# Mutating a minibinder against a response regulator receiver protein

The target is a response regulator receiver protein: MAKILVADDSITEREFIRKILVGEGHEVVTVEDGDKAIEKLRADKFDCILLDVVMPGKNGFQICRDIKKDDFTKNIPVILITSKGQDSDKFWGMKQGADDYLVKPVSEEQIISAIKKFLK

The starting binder is: SLKAKRQAKELMRILTKILEKFLEEHAGDDDNDEAMRKAKDIARRNIAKLKDYIEYGDNMTPEDVRELARLIARETGQPKILELFEEEYKKVLQ

Co-folded model of the target and the binder:
């Protein structure tokens, strides 16, 4: 059991990920943009965040950088999820401090496996 | 170190200029050339990320920028990007 934040501006993607993680016995909170993600991370304790890179406003790279610079949130594992699969895109994600990087479309197995790396 | 961070920022600016020049040199070349269209998209995305990181990032070394240049040259199929970058890399690191 963990508390997981999912930040993605796609209703379909948020619900897909939420259903998988709830089915694995986790508490899931979803948000539709990066400002709301930061707000939630500062208001409550989370074990992990799954963070879409392409969102309105601050993109997931910027949000990841902000998370990793803040003493309160910097230890929360950040998994980036994105349609951008080039090696240079991954270079950028890891440079922002991301703990993992998944390329859409993601499978149920990929999501479960990625979460398990940072829990328990 | 502060020196390495300053060198990395300079190299990021140099790489940005190399990519911008690539886009200028190939303006209008992409209607029927999927490979060039993809290459220009890769260049544009990396220019945006470089500009953002120059302004807000603090964890880049000169060798990191060199590796990024290698990745971009490979992904775009444009070895000249890396060739031009390597010339400048040597100058900055001397």
């Amino acid at each position: 059991m963990a508390k997981i934040l999912v930040a993605d501006d796609s209703i379909t993607e948020r619900e897909f990920i939420r259903k998988i993680l709830v089915g694995e016995g986790h508490e899931v909170v979803t948000v539709e943009d990066g400002d709301k993600a930061i707000e939630k991370l500062r208001a409550d304790k989370f074990d992990c965040i799954l963070l879409d890179v392409v969102m309105p406003g601050k993109n997931g790279f910027q949000i990841c950088r902000d998370i990793k610079k803040d003493d309160f949130t910097k230890n929360i594992p950040v998994i980036l999820i994105t349609s951008k699969g080039q090696d240079s895109d991954k270079f950028w994600g890891m440079k922002q401090g991301a703990d993992d990087y998944l390329v859409k479309p993601v499978s149920e197995e990929q999501i479960i496996s990625a979460i398990k790396k940072f829990l328990k | 170190s502060l020196k390495a961070k300053r060198q990395a920022k300079e190299l990021m600016r140099i790489l940005t200029k190399i990519l911008e020049k690539f886009l200028e040199e190939h303006a209008g070349d992409d209607d029927n050339d999927e490979a060039m269209r993809k290459a220009k998209d890769i260049a544009r995305r990396n220019i945006a990320k470089l500009k953002d990181y120059i302004e807000y990032g603090d964890n880049m070394t000169p060798e990191d920028v060199r590796e990024l240049a290698r990745l971009i040259a490979r992904e775009t199929g444009q070895p000249k990007i890396l060739e031009l970058f390597e010339e400048e890399y040597k100058k900055v690191l001397q």

All structures and binding effects here are computed, not measured.

## Y53M, Y56E and M60H

Is binding impaired by Y53M, Y56E and M60H together? Yes, it is predicted to suffer, so the starting design remains the baseline.

Binder Glu56 gains salt bridges to target Arg65 and Lys69, while Met53 trades target Lys95 for Arg65. In the binder's loop, His60 loses methionine's contact with target Phe91 and Trp92, and Asn59 loses its backbone hydrogen bond to target Lys95. Lost hydrophobic packing may outweigh the new charge pairs.

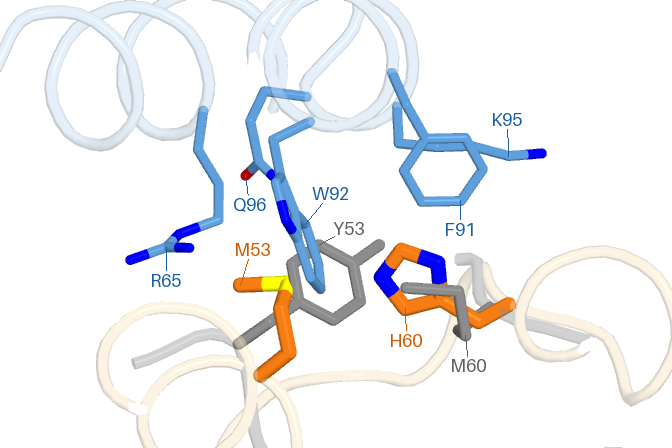
Y53M and M60H near target Arg65, Phe91, Trp92 and Lys95, with old side chains gray, new ones orange and target residues blue. Dashes in these pictures mark polar contacts in a single prediction; the text goes by what most predictions agree on, which may be fewer bonds.

## R45D

Does R45D weaken or strengthen association with the target? It strengthens the modelled association and becomes the baseline.

On binder helix 2, Arg45 pairs with target Asp89 but lies against the positive Lys84. Aspartate gives up that pairing and sits near Asp89's like charge, and binder Asn46 loses its hydrogen bond to target Ser88. Relieving repulsion from Lys84 plausibly matters more.

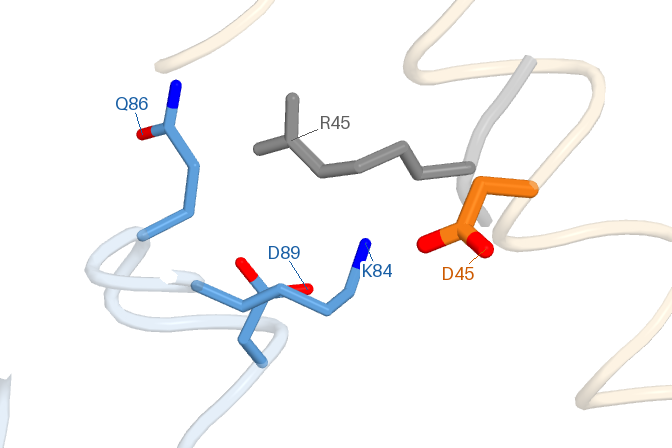
R45D beside target Lys84, Gln86 and Asp89.

## N46Q

What is the call on N46Q: keep, cut or indifferent? Indifferent; predicted binding is flat, and Asn46 stays.

The binder's longer amide retains the hydrogen bond to target Trp92 and also reaches Ser88, to no evident benefit.

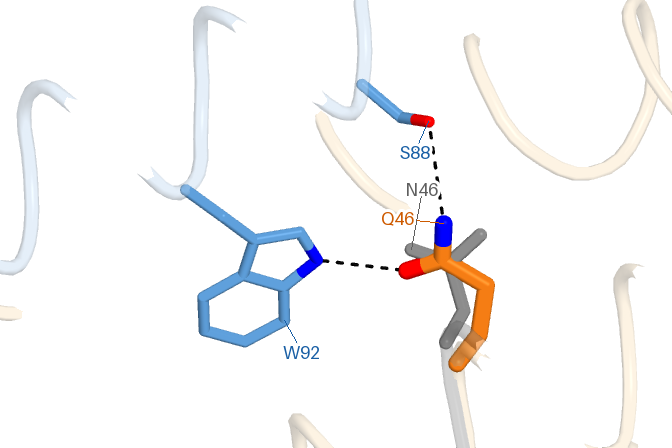
N46Q beside target Ser88 and Trp92.

## N59K

Is N59K worth synthesizing for tighter binding? Probably not; computed binding is unchanged, as is the baseline.

This binder loop residue bonds to target Lys95 through its backbone, which lysine supplies just as asparagine does.

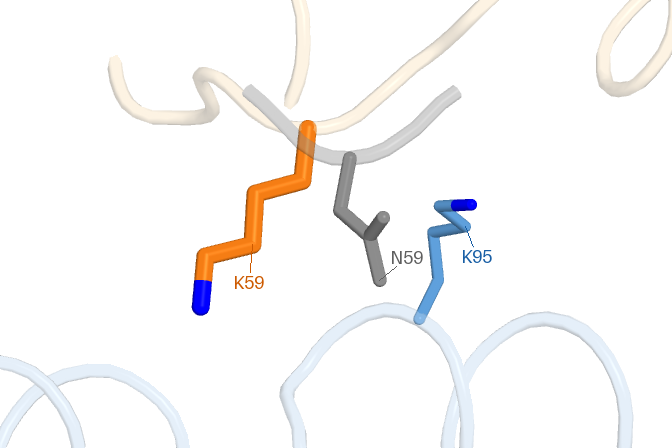
N59K beside target Lys95.

## N59W, L71K and E75Q

Do N59W, L71K and E75Q impair binding? Yes, the predicted loss is large, and the candidate is dropped.

Binder Trp59 loses the backbone bond to target Lys95. On helix 3, Lys71 puts a charge where leucine rests against target Asp87 and Ser88, and touches Asp87 and Phe91. Binder Gln75 bonds to target Gln86 and Ser88 but releases the Asp87 backbone. Any of these could contribute.

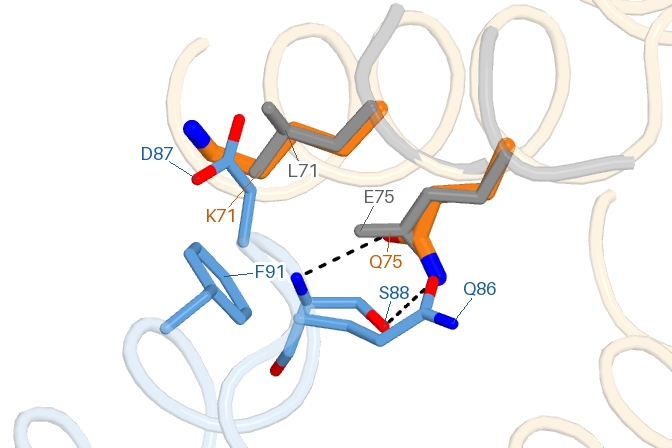
E75Q and L71K beside target Gln86, Asp87, Ser88 and Phe91.

## N46Q, K49Y and Y56N

Does combining N46Q, K49Y and Y56N weaken or strengthen association? It is predicted to strengthen it, and all three enter the baseline.

Binder Tyr49 keeps lysine's contact with target Phe61 and Trp92, shedding both the Asp89 salt bridge and the repulsion from Lys84. A ring may suit those aromatic neighbors better. Binder Gln46 reaches target Ser88, Asn56 keeps a backbone bond to target Lys69, and Asp52 gains a hydrogen bond to target Gln62. N46Q alone is neutral, suggesting that the gain needs at least one of the others.

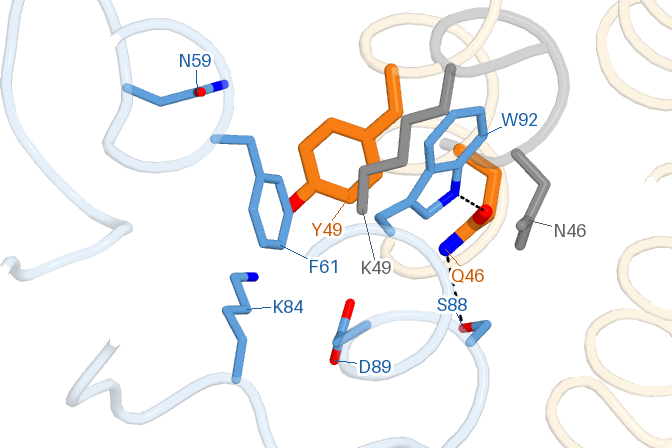
K49Y and N46Q near target Phe61, Lys84, Ser88, Asp89 and Trp92.

## D52N, N59W and M60E

Keep, cut or indifferent on D52N, N59W and M60E? Cut; modelled binding worsens.

Neutral binder Asn52 reduces the salt bridge with target Arg65 to a hydrogen bond. Binder Glu60 abandons target Phe91, Trp92 and Lys95, and Trp59 takes over that surface at the cost of its backbone bond. The replacement packing apparently fails to cover the losses.

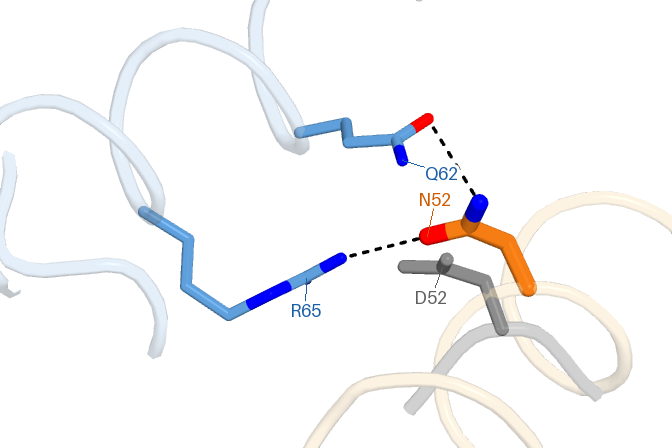
D52N beside target Gln62 and Arg65.

## D41E

If tighter binding is the goal, is D41E worth making? Probably not; expected binding is about the same, so Asp41 stays.

Neither acid makes lasting contact with the target from this position on binder helix 2.

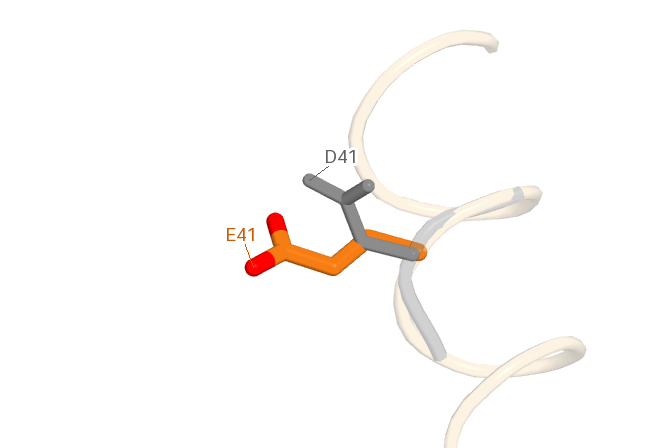
D41E, with no target residue close enough to draw.

## E10Q

Is binding impaired by E10Q? No, it is preserved in the prediction, and the baseline stands.

On binder helix 1, neither glutamate nor glutamine engages the target, so removing the charge breaks no interface contact.

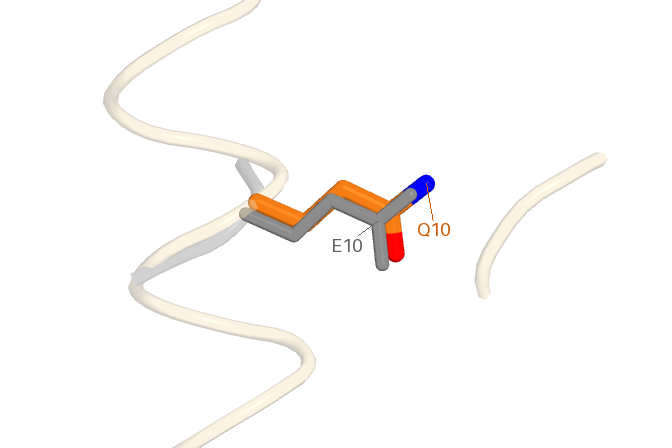
E10Q, with no target residue near enough to show.

## A48E, Y53E and E75D

Do A48E, Y53E and E75D weaken or strengthen association? They strengthen it in the model, and this candidate becomes the baseline.

Binder Glu48 hydrogen-bonds to the target's Asn59, which alanine does not engage. Binder Glu53 stays against target Trp92 while adding a salt bridge to Arg65 and a hydrogen bond to Gln96. The shorter binder Asp75 preserves the bonds to the backbone of target Asp87 and Ser88. The new polar contacts may explain the gain, but no mutation is isolated.

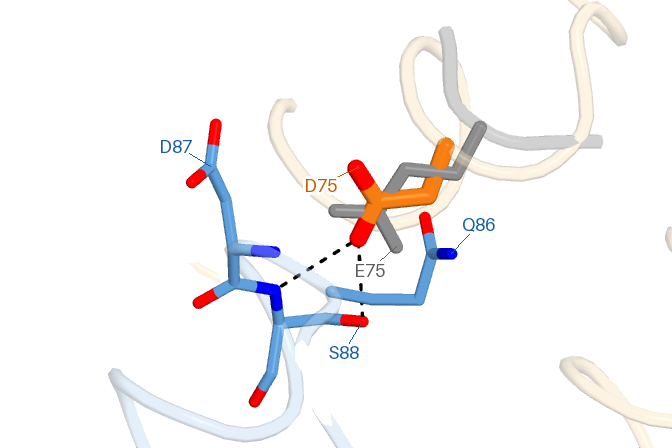
E75D beside target Gln86, Asp87 and Ser88.

## D75K

What is the verdict on D75K: keep, cut or indifferent? Cut; predicted binding falls sharply.

Binder Lys75 forms a salt bridge with target Asp87 but forfeits aspartate's hydrogen bonds to Ser88 and to the backbone of both residues. Backbone NH groups need an acceptor, which lysine's side chain cannot provide. That role appears to outweigh charge matching.

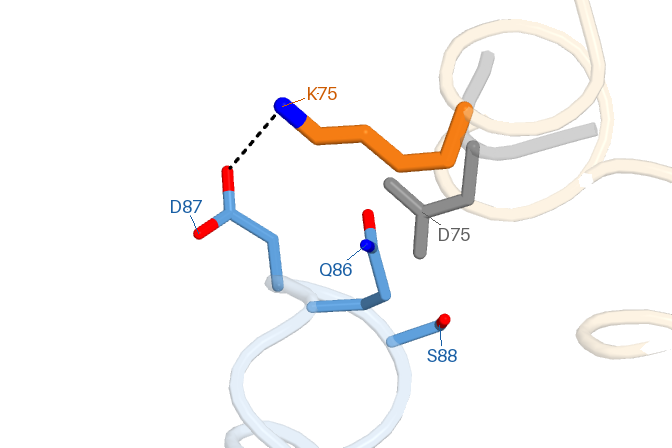
D75K beside target Gln86, Asp87 and Ser88.

## Q46N

Is Q46N worth synthesizing to tighten binding? Probably not; computed binding holds level, and Gln46 stays.

The binder's shorter amide loses target Asp89 but still bonds to Ser88 and Trp92. Either length seems adequate.

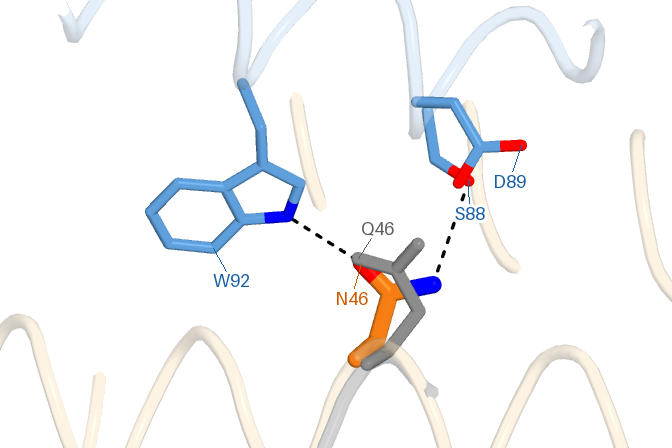
Q46N beside target Ser88, Asp89 and Trp92.

## E53W, G57Y and L71S

Is binding impaired by E53W, G57Y and L71S? Yes, severely in the prediction, so none is retained.

Binder Trp53 spreads over target Arg65, Trp92, Lys95 and Gln96 but sacrifices glutamate's salt bridge and hydrogen bond. Binder Tyr57 adds contact with target Arg65 and Lys69, while the small Ser71 no longer reaches target Phe91. Hydrogen bonds from binder Gln46, Glu48 and Asn59 are also lost, perhaps because the added bulk shifts the fit.

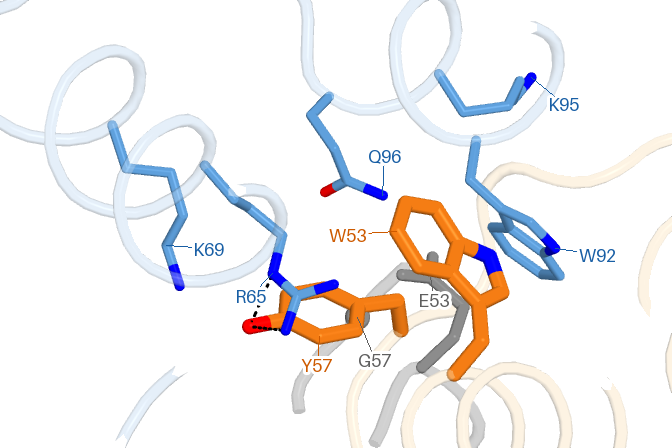
E53W and G57Y near target Arg65, Lys69, Trp92, Lys95 and Gln96.

## E53D

Does E53D weaken or strengthen association? It is expected to do neither, and Glu53 remains.

Binder Asp53 makes the same contacts with target Arg65, Trp92 and Gln96, suggesting that the carboxylate matters more than its reach.

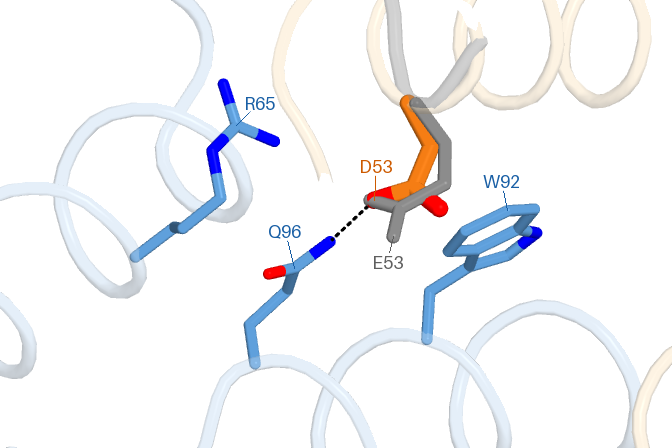
E53D beside target Arg65, Trp92 and Gln96.

## T61V, R74K and K80R

Keep, cut or indifferent on T61V, R74K and K80R? Indifferent; modelled binding is flat, and the baseline holds.

Binder Lys74 preserves arginine's salt bridge to target Asp87. Binder positions 61 and 80 have no persistent partner on the target before or after.

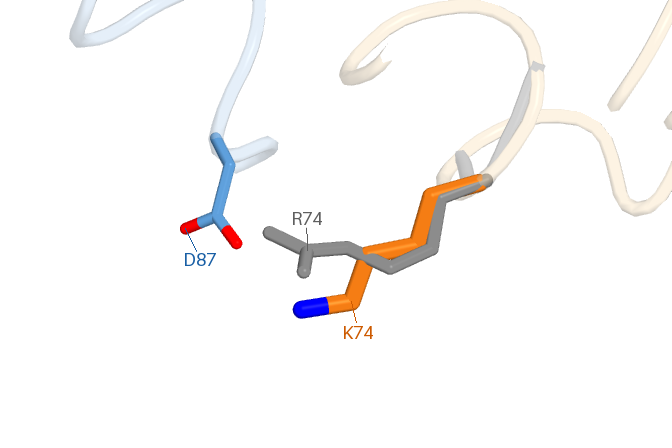
R74K beside target Asp87.

## D45K

Is D45K worth making for tighter binding? No, it is predicted to bind far worse, and Asp45 stays.

In this baseline, binder Asp45 forms a salt bridge with target Lys84. Lysine pairs with target Asp89 instead and brings positive charge near Lys84, as the original arginine does. Binder Gln46 and Glu48 also lose hydrogen bonds to target Asp89 and Asn59, respectively. Complementing Lys84 seems the better use of this position.

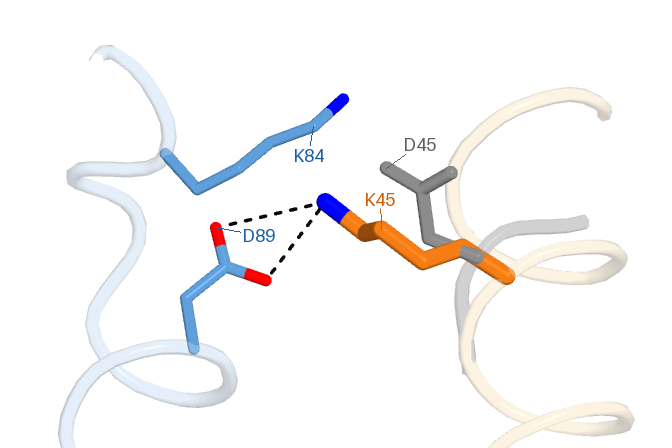
D45K beside target Lys84 and Asp89.

## The resulting design

The best design carries R45D, N46Q, A48E, K49Y, Y53E, Y56N and E75D. It is predicted to bind far better than the start, with a confidently modelled interface.

Its sequence is: SLKAKRQAKELMRILTKILEKFLEEHAGDDDNDEAMRKAKDIARDQIEYLKDEIENGDNMTPEDVRELARLIARDTGQPKILELFEEEYKKVLQ

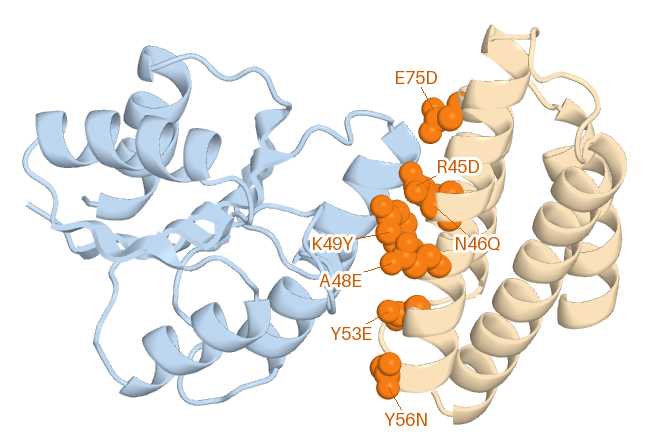
The final complex, with the target pale blue, the binder pale orange and side chains that differ from the start as orange spheres.

## What this target wants from a binder

The predictions favor hydrophobic cover for the target's aromatic residues: binder Tyr49 against Phe61 and Trp92, with Leu50, Met60, Leu68 and Leu71 over the Phe91 and Trp92 patch. Support for these comes from contacts and combined mutations only.

Around that patch they favor acids: binder position 45 facing target Lys84, positions 52 and 53 facing Arg65, and position 75 accepting hydrogen bonds from the Asp87 and Ser88 backbone. The binder tolerates either amide at 46, either acid at 53, and arginine or lysine at 74.

The predictions argue most clearly against positive charge at binder positions 45 and 75, even when it forms a salt bridge. More tentatively, they disfavor polar replacements for Met60 or Leu71 and removing the acids at 52 and 53.